Biochemist: The target is an RNase H type-1 domain-containing protein from Paenibacillus, possibly just one domain of it: MNLTKDKLIKKAFANPRFRQNIFNTGTCFLYCDYAGFAVQNNYGAACCFVYNREINVTAKKLIIEKDRGSNYGELLAILYSLEILTKSLSEHQPKIAVIYTDCSSISRILSRSYFQNQHDENCRDEILASLDHLNKSFPEVQVSIKYISKHKKNNYLHRIAHNAAREAASQHSGVE

The starting binder is a nanobody: EVQLVESGGGLVQAGGSLRLSCVASGIISSIATRAWYRQPPGNERDWVATIFVFMTEYADSVKGRFTVSRDNAKNTLYLQMNSLEPEDTATYYCWDLVREIWGQGTLVTVSS

The predicted pose of the binder on its target:
Amino acid sequence: MNLTKDKLIKKAFANPRFRQNIFNTGTCFLYCDYAGFAVQNNYGAACCFVYNREINVTAKKLIIEKDRGSNYGELLAILYSLEILTKSLSEHQPKIAVIYTDCSSISRILSRSYFQNQHDENCRDEILASLDHLNKSFPEVQVSIKYISKHKKNNYLHRIAHNAAREAASQHSGVE
Amino acid sequence: EVQLVESGGGLVQAGGSLRLSCVASGIISSIATRAWYRQPPGNERDWVATIFVFMTEYADSVKGRFTVSRDNAKNTLYLQMNSLEPEDTATYYCWDLVREIWGQGTLVTVSS
């Protein structure tokens, strides 16, 4: 059913693939996710930040006046993770940073020139500008955004972000 | 085309408060990363604060005294400056991350 954060962390440590990522000191991993409940007008984003034996989960309730689709929410989650990464890089600089997203069309969205949805375009432009800023500010760090492959339910680190986004979506708008 | 216009600068005594505004004109998203910089007389431009889409960061010299906020309905970014010191004297500039544009600046003078 719904595993607790602690149980998911234990499962990630027990799985060699995820344990390798957790213990990596040259690469940090950011698993992001978005949760949207349009009927309740509840939206949230979360980031599971994995670096140097630590798993740090943050989440934020999103204020969206009306449902703008899952792509917009996933782009906001990516942008949220980029801001967390920007703050982290001021203290510690791995050689590589990878943001994992559930947005299967992320590569197409980052490269396409036309959008019918202005909100998606604006968020994409912020993502590209953030990546450029990171490259200029931290040129020794290679940053990439990648789609999580199939079988996402077996990715315990992504599930931590998924659960955190759902929890944040249900919180009162408490800002700050 | 987007333009940034700062206002609210002026002369204030040490210990006082002042609120700066940066109005963005043109088609502006409610999700926009912007920053405040300042240029003391005869010096280079120094970073003051950045309001990201989700987070806000401050230079150590202004933490606890300055607060950035935004009003999306007015396309306006604010810098609330409290407990002002003579060292805060500078021309304050607004900057937009995506467009890499600056405003023309607003002068703040803090007298002792």

Where does it sit?

Structural biologist: Mostly against helices. Numbering sequentially along each chain, rather than by an antibody scheme, its CDR2 loop covers target Leu76, Leu79, Tyr80 and Glu83. CDR1 meets target Asn122 and Glu126, while CDR3 lies along the target from Asp125 to Lys136. All the structures and outcomes here are computed, and none has been measured.

Biochemist: Is the binder weaker or stronger with the first swap, p.Phe54Trp?

Structural biologist: Much weaker, by prediction. Binder Phe54, in CDR2, nestles among target Lys60, Leu62, Leu76, Leu79, Tyr80 and Glu83. With tryptophan, no reliable placement emerges. The larger ring may not fit this largely hydrophobic pocket.

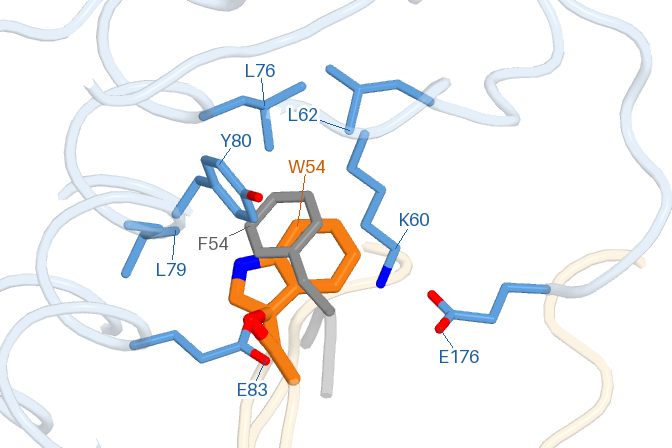
The p.Phe54Trp swap, with the old side chain gray, the new one orange, and target residues including Leu62, Leu76 and Tyr80 blue. In every panel, a dashed line is a polar contact in that particular model; the text goes by what most predictions agree on, which may be fewer bonds.

Biochemist: How would p.Thr33Lys/p.Phe54His change the interaction?

Structural biologist: It is predicted to weaken it, and the binder sits differently. In CDR1, Thr33 hydrogen-bonds to target Glu126, whereas Lys33 bonds to target Asn122 and forms a salt bridge with Asp125. Binder His54 keeps no stable hold on the target. Either swap could be responsible.

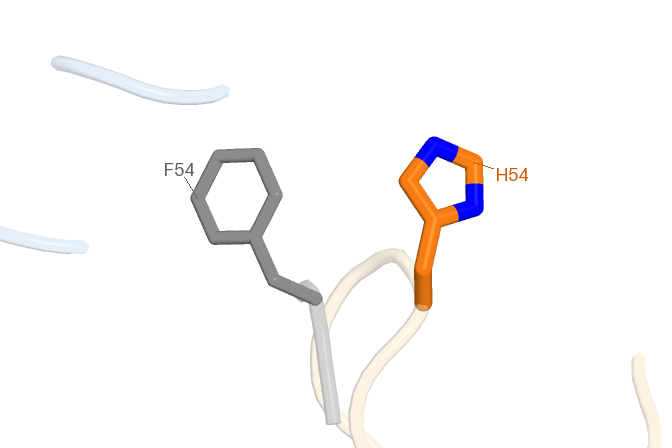
The p.Phe54His swap, with the old binder laid onto the new pose and no target residue near enough to draw.

Biochemist: I need a binder at least as good as the running best. Does p.Phe52Asn clear that bar?

Structural biologist: Yes, it roughly matches it in the predictions. Binder Phe52 rests against target Glu83, and asparagine hydrogen-bonds to it instead. Nearby, binder Val53 loses its contacts with target Leu79 and Glu83, while binder Ile31 gains packing on target Glu126. The changes seem to cancel, and the starting design stays.

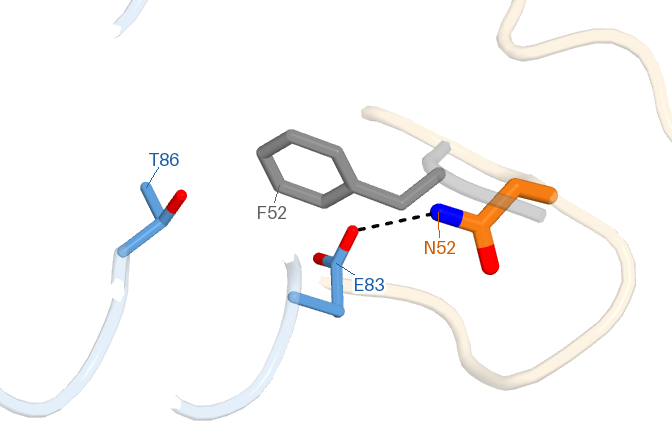
The p.Phe52Asn swap beside target Glu83 and Thr86.

Biochemist: With p.Leu97Phe/p.Val98Ile, is binding tightened or loosened?

Structural biologist: Greatly loosened, by the look of the prediction. In CDR3, Leu97 touches target Ala129 and His133, and binder Val98 touches target Asp125, Glu126 and Ala129. Enlarging both leaves no trustworthy pose. Crowding is plausible, but this trial cannot say where.

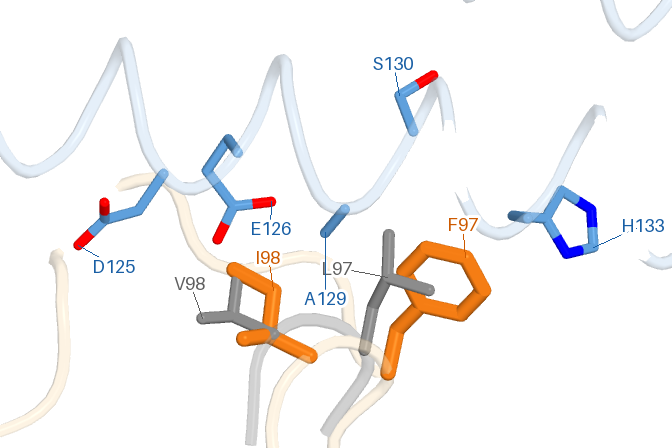
The p.Leu97Phe/p.Val98Ile swaps near target Asp125, Glu126, Ala129 and His133.

Biochemist: Weaker or stronger with p.Ser30Glu/p.Arg99Lys?

Structural biologist: Stronger, as computed, so both enter the running best. Binder Ser30 has no lasting contact, but Glu30 reaches from CDR1 to form a salt bridge with Arg68 in a target loop, despite target Glu65 nearby. Binder position 99 has no steady partner before or after. The bridge is the likelier explanation, though neither swap is tested alone.

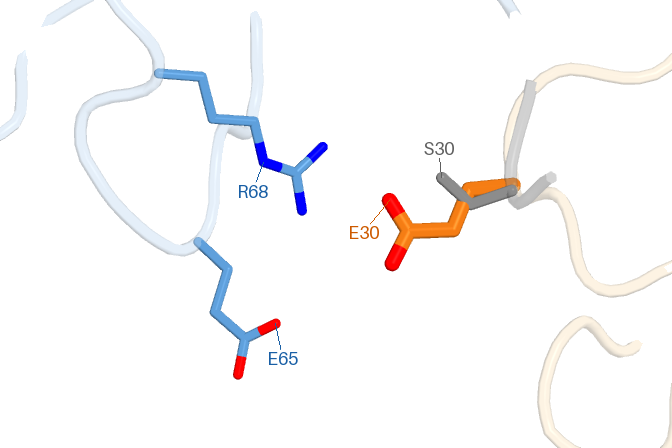
The p.Ser30Glu swap with target Glu65 and Arg68.

Biochemist: What would p.Phe54Tyr do to the interaction?

Structural biologist: It is expected to weaken it. Binder Tyr54 keeps most of the phenylalanine's contacts, but trades packing against target Leu76 for a hydrogen bond to that residue's backbone. I infer that the bond does not repay the cost of burying a hydroxyl in a snug pocket.

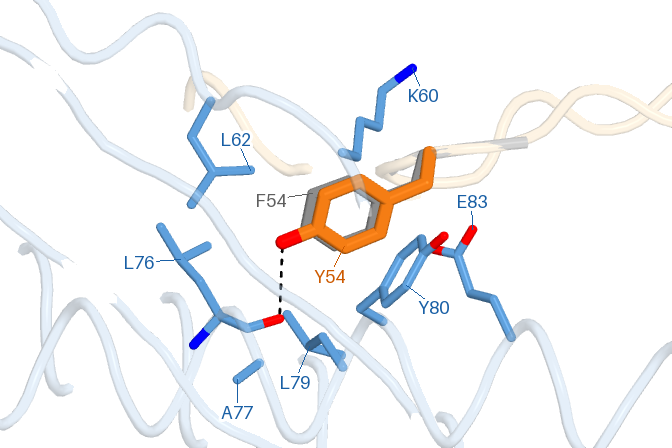
The p.Phe54Tyr swap among target Leu62, Leu76, Leu79 and Tyr80.

Biochemist: Does p.Thr33Ala at least equal the running best?

Structural biologist: No, its predicted binding falls short. Binder Thr33 hydrogen-bonds to target Glu126 through both backbone and side chain, and alanine retains only the backbone bond. Binder Ile31 and Leu97 also lose some packing. The threonine hydroxyl appears to matter as a partner for that carboxylate.

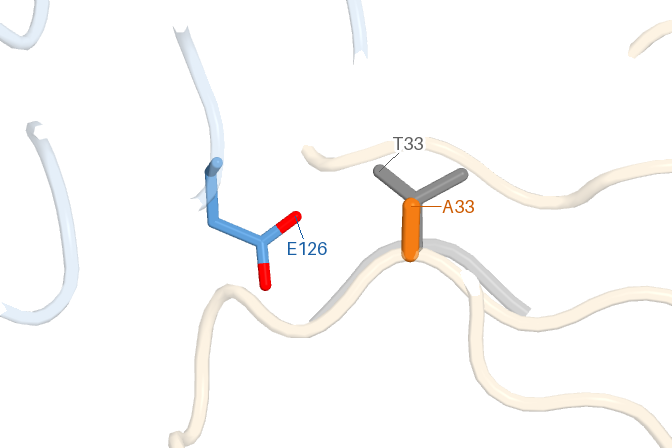
The p.Thr33Ala swap facing target Glu126.

Biochemist: Does p.Thr33Leu tighten or loosen binding?

Structural biologist: It loosens it sharply in the model. Binder Leu33 keeps the backbone bond and presses against target Glu126 and Ser130, but its side chain cannot hydrogen-bond. Binder Phe54 also loses touch with target Leu76. Covering a carboxylate with hydrocarbon probably costs more than simply removing its partner.

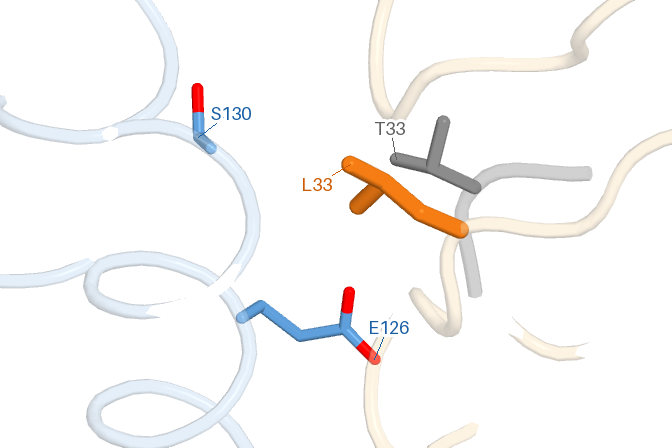
The p.Thr33Leu swap beside target Glu126 and Ser130.

Biochemist: Is the binder weaker or stronger with p.Leu97Phe alone?

Structural biologist: Stronger, by prediction, and the swap is carried forward. In the running best, binder Leu97 lies against target Ala129; Phe97 meets target His133 instead, plausibly a favorable pairing of rings. That points to binder Ile98, or the combined bulk, as the trouble in the earlier double swap, although the background has since changed.

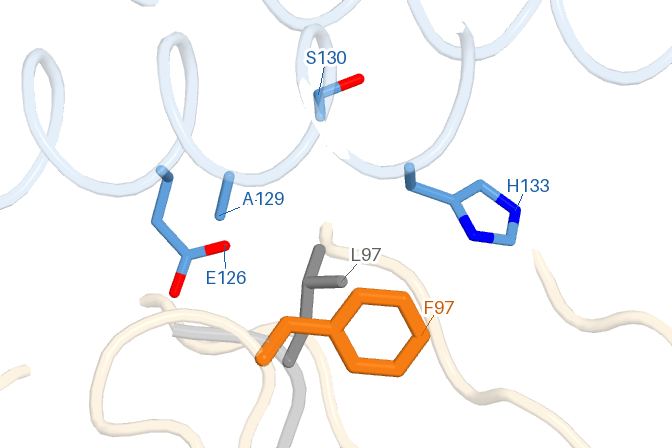
The p.Leu97Phe swap near target Ala129, Ser130 and His133.

Biochemist: How would p.Val98Tyr affect the interaction?

Structural biologist: It would weaken it greatly, according to the model. Binder Val98 now fits against target Asp125 and Glu126, while tyrosine contacts Glu126 and Ala129. Binder Ile31 also shifts its packing from target Glu126 to Asn122. The large ring may be unable to settle against this helix without disturbing CDR1.

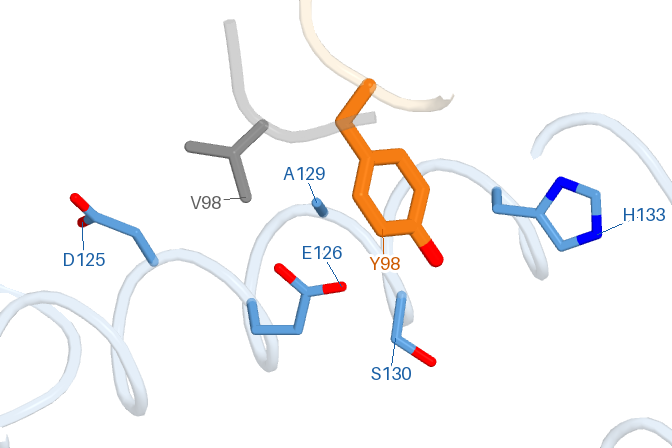
The p.Val98Tyr swap alongside target Asp125, Glu126 and Ala129.

Biochemist: Does p.Ser29Gly/p.Glu57Lys meet the standard of the running best?

Structural biologist: No, it is predicted to fall far short. Binder Ser29 hydrogen-bonds and packs with target Asn122, which glycine only grazes. In CDR2, Glu57 forms a salt bridge with target Lys87, whereas binder Lys57, now of like charge, finds no stable contact. Both losses could contribute.

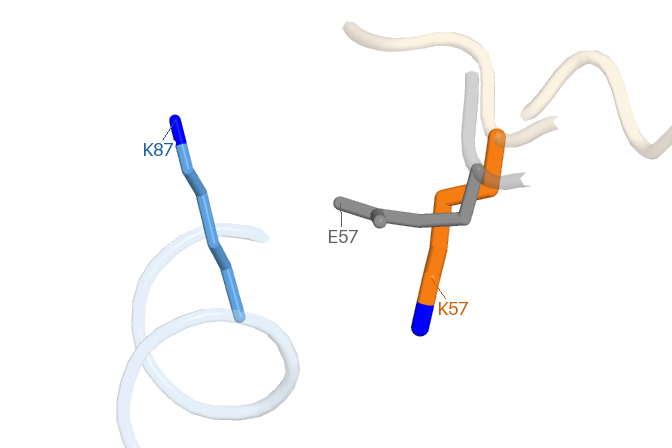
The p.Glu57Lys swap near target Lys87.

Biochemist: With p.Glu57Leu, is binding tighter or looser?

Structural biologist: Tighter, as modelled, making this the running best. The salt bridge goes, but binder Leu57 packs against target Lys87. Binder Met55 joins it there, and binder Phe52 reaches target Thr86. Lysine has a long hydrocarbon stem, and packing around it may be worth more than a charge pair competing with water.

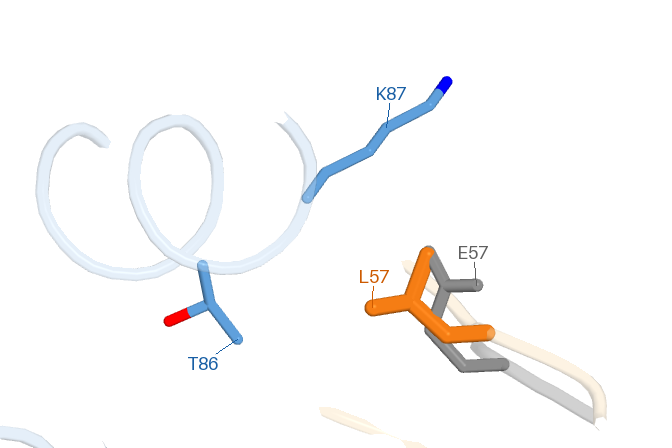
The p.Glu57Leu swap with target Thr86 and Lys87.

Biochemist: Weaker or stronger with p.Met55Tyr?

Structural biologist: Far weaker, in the prediction. Binder Met55 lies across target Glu83, Ile84 and Lys87. Tyrosine hydrogen-bonds to the backbones of Glu83 and Lys87 but gives up Ile84, and binder Leu57 comes away from target Lys87. A flexible, nonpolar chain probably follows this surface better than a rigid ring.

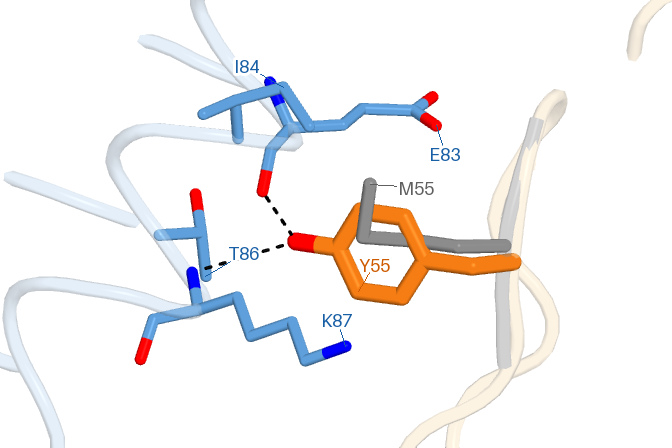
The p.Met55Tyr swap beside target Glu83, Ile84 and Lys87.

Biochemist: How would p.Glu30Asp/p.Ala32Leu change things?

Structural biologist: It would weaken the computed binding. Binder Asp30 preserves the bridge to target Arg68 and is no longer close to target Glu65. Binder position 32 only brushes target Glu126, whether alanine or leucine. The contacts do not explain this result.

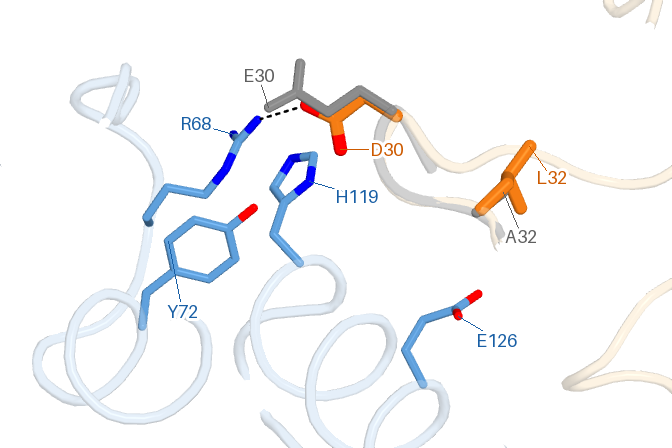
The p.Glu30Asp/p.Ala32Leu swaps with target Arg68, Tyr72, His119 and Glu126.

Biochemist: Is p.Glu100Lys at least as good as the running best?

Structural biologist: Yes, it is predicted to surpass it, and it is kept. In CDR3, Glu100 sits close to target Asp132, another negative charge. Lysine turns that likely repulsion into a salt bridge, which apparently outweighs the loss of binder Met55's backbone hydrogen bond to target Glu83.

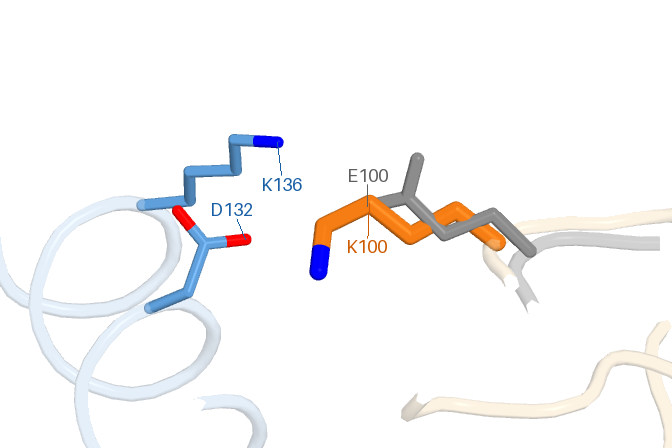
The p.Glu100Lys swap near target Asp132 and Lys136.

Biochemist: With p.Thr33Gln, is binding tightened or loosened?

Structural biologist: Seemingly neither, as computed, so threonine stays. Binder Gln33 retains backbone and side-chain hydrogen bonds to target Glu126, adding bonds to that residue's backbone and to target Ser130. However, binder Val53 and Met55 lose packing on target Leu79 and Ile84, respectively. Taken with alanine and leucine, this suggests that bonding to target Glu126 matters more here than size.

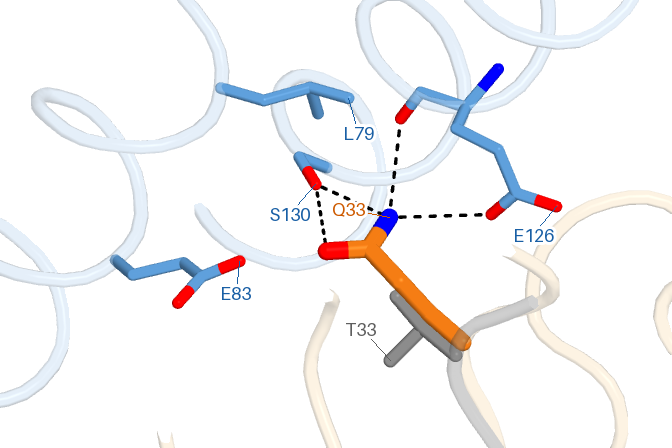
The p.Thr33Gln swap with target Leu79, Glu83, Glu126 and Ser130.

Biochemist: Is p.Glu30Gln/p.Ile31Trp weaker or stronger?

Structural biologist: Weaker, by prediction. Binder Gln30, being neutral, loses the bridge to target Arg68, while binder Trp31 touches target Cys123 and Glu126 just as isoleucine does. The missing charge is a reasonable suspect, but its effect cannot be separated from the tryptophan's bulk.

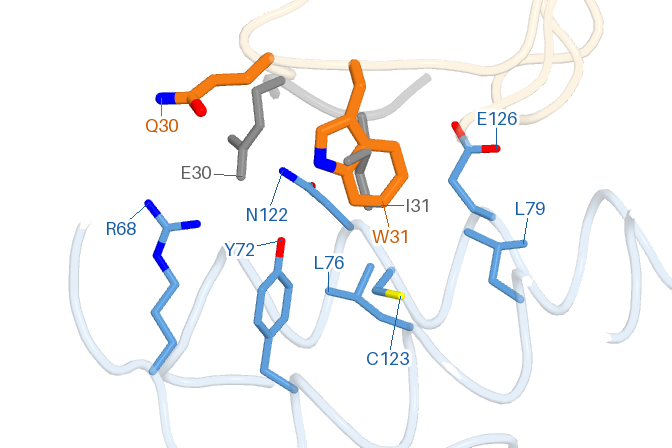
The p.Glu30Gln/p.Ile31Trp swaps among target residues including Arg68, Cys123 and Glu126.

Biochemist: How would p.Met55Asn/p.Val98Tyr change the interaction?

Structural biologist: It is predicted to weaken it severely. Binder Asn55 makes a backbone hydrogen bond to target Glu83 but lacks methionine's packing on Glu83, Ile84 and Lys87. Binder Tyr98 touches target Ala129 in place of Asp125 and Glu126. That tyrosine already fares badly alone, so the asparagine's share is uncertain.

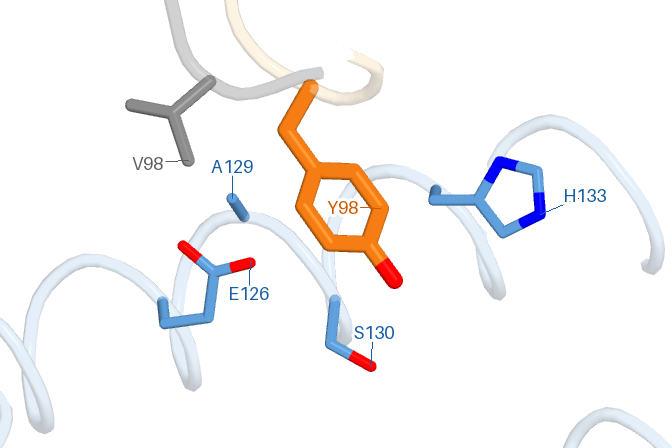
The p.Val98Tyr swap near target Glu126, Ala129 and His133, with the old binder laid onto the new pose.

Biochemist: Which design is best overall?

Structural biologist: The one carrying p.Ser30Glu/p.Glu57Leu/p.Leu97Phe/p.Arg99Lys/p.Glu100Lys. Its predicted binding is far better than the starting design's, and its interface is modelled with confidence.

Its sequence is: EVQLVESGGGLVQAGGSLRLSCVASGIISEIATRAWYRQPPGNERDWVATIFVFMTLYADSVKGRFTVSRDNAKNTLYLQMNSLEPEDTATYYCWDFVKKIWGQGTLVTVSS

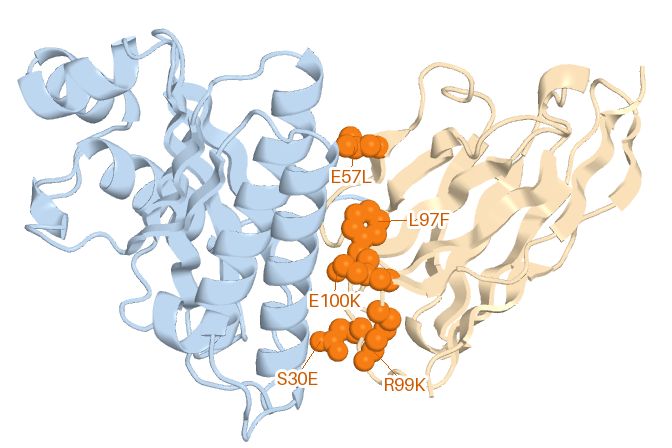
The whole final complex, with the target pale blue, the binder pale orange, and side chains that differ from the start as orange spheres.

Biochemist: So what does this target want from a binder?

Structural biologist: In CDR2, the predictions favor well-fitted nonpolar side chains. Binder Phe54 fills the pocket around target Leu62, Leu76, Leu79 and Tyr80, with binder Val53 alongside. Binder Met55 covers target Ile84 and shares Lys87 with binder Leu57. Binder position 52 is more forgiving, accepting phenylalanine or asparagine.

In CDR1, they favor a side chain at position 33 that hydrogen-bonds to target Glu126, either threonine or glutamine, and probably glutamate at 30 for target Arg68. In CDR3, they favor phenylalanine at 97 against target His133, a compact valine at 98, and lysine at 100 opposite target Asp132.

They argue against enlarging the ring at binder position 54, placing tyrosine at 55 or 98, or making 33 nonpolar. They also discourage trading good packing for extra hydrogen bonds, since tyrosine at binder 54 or 55 gains such bonds and still lowers the predicted binding.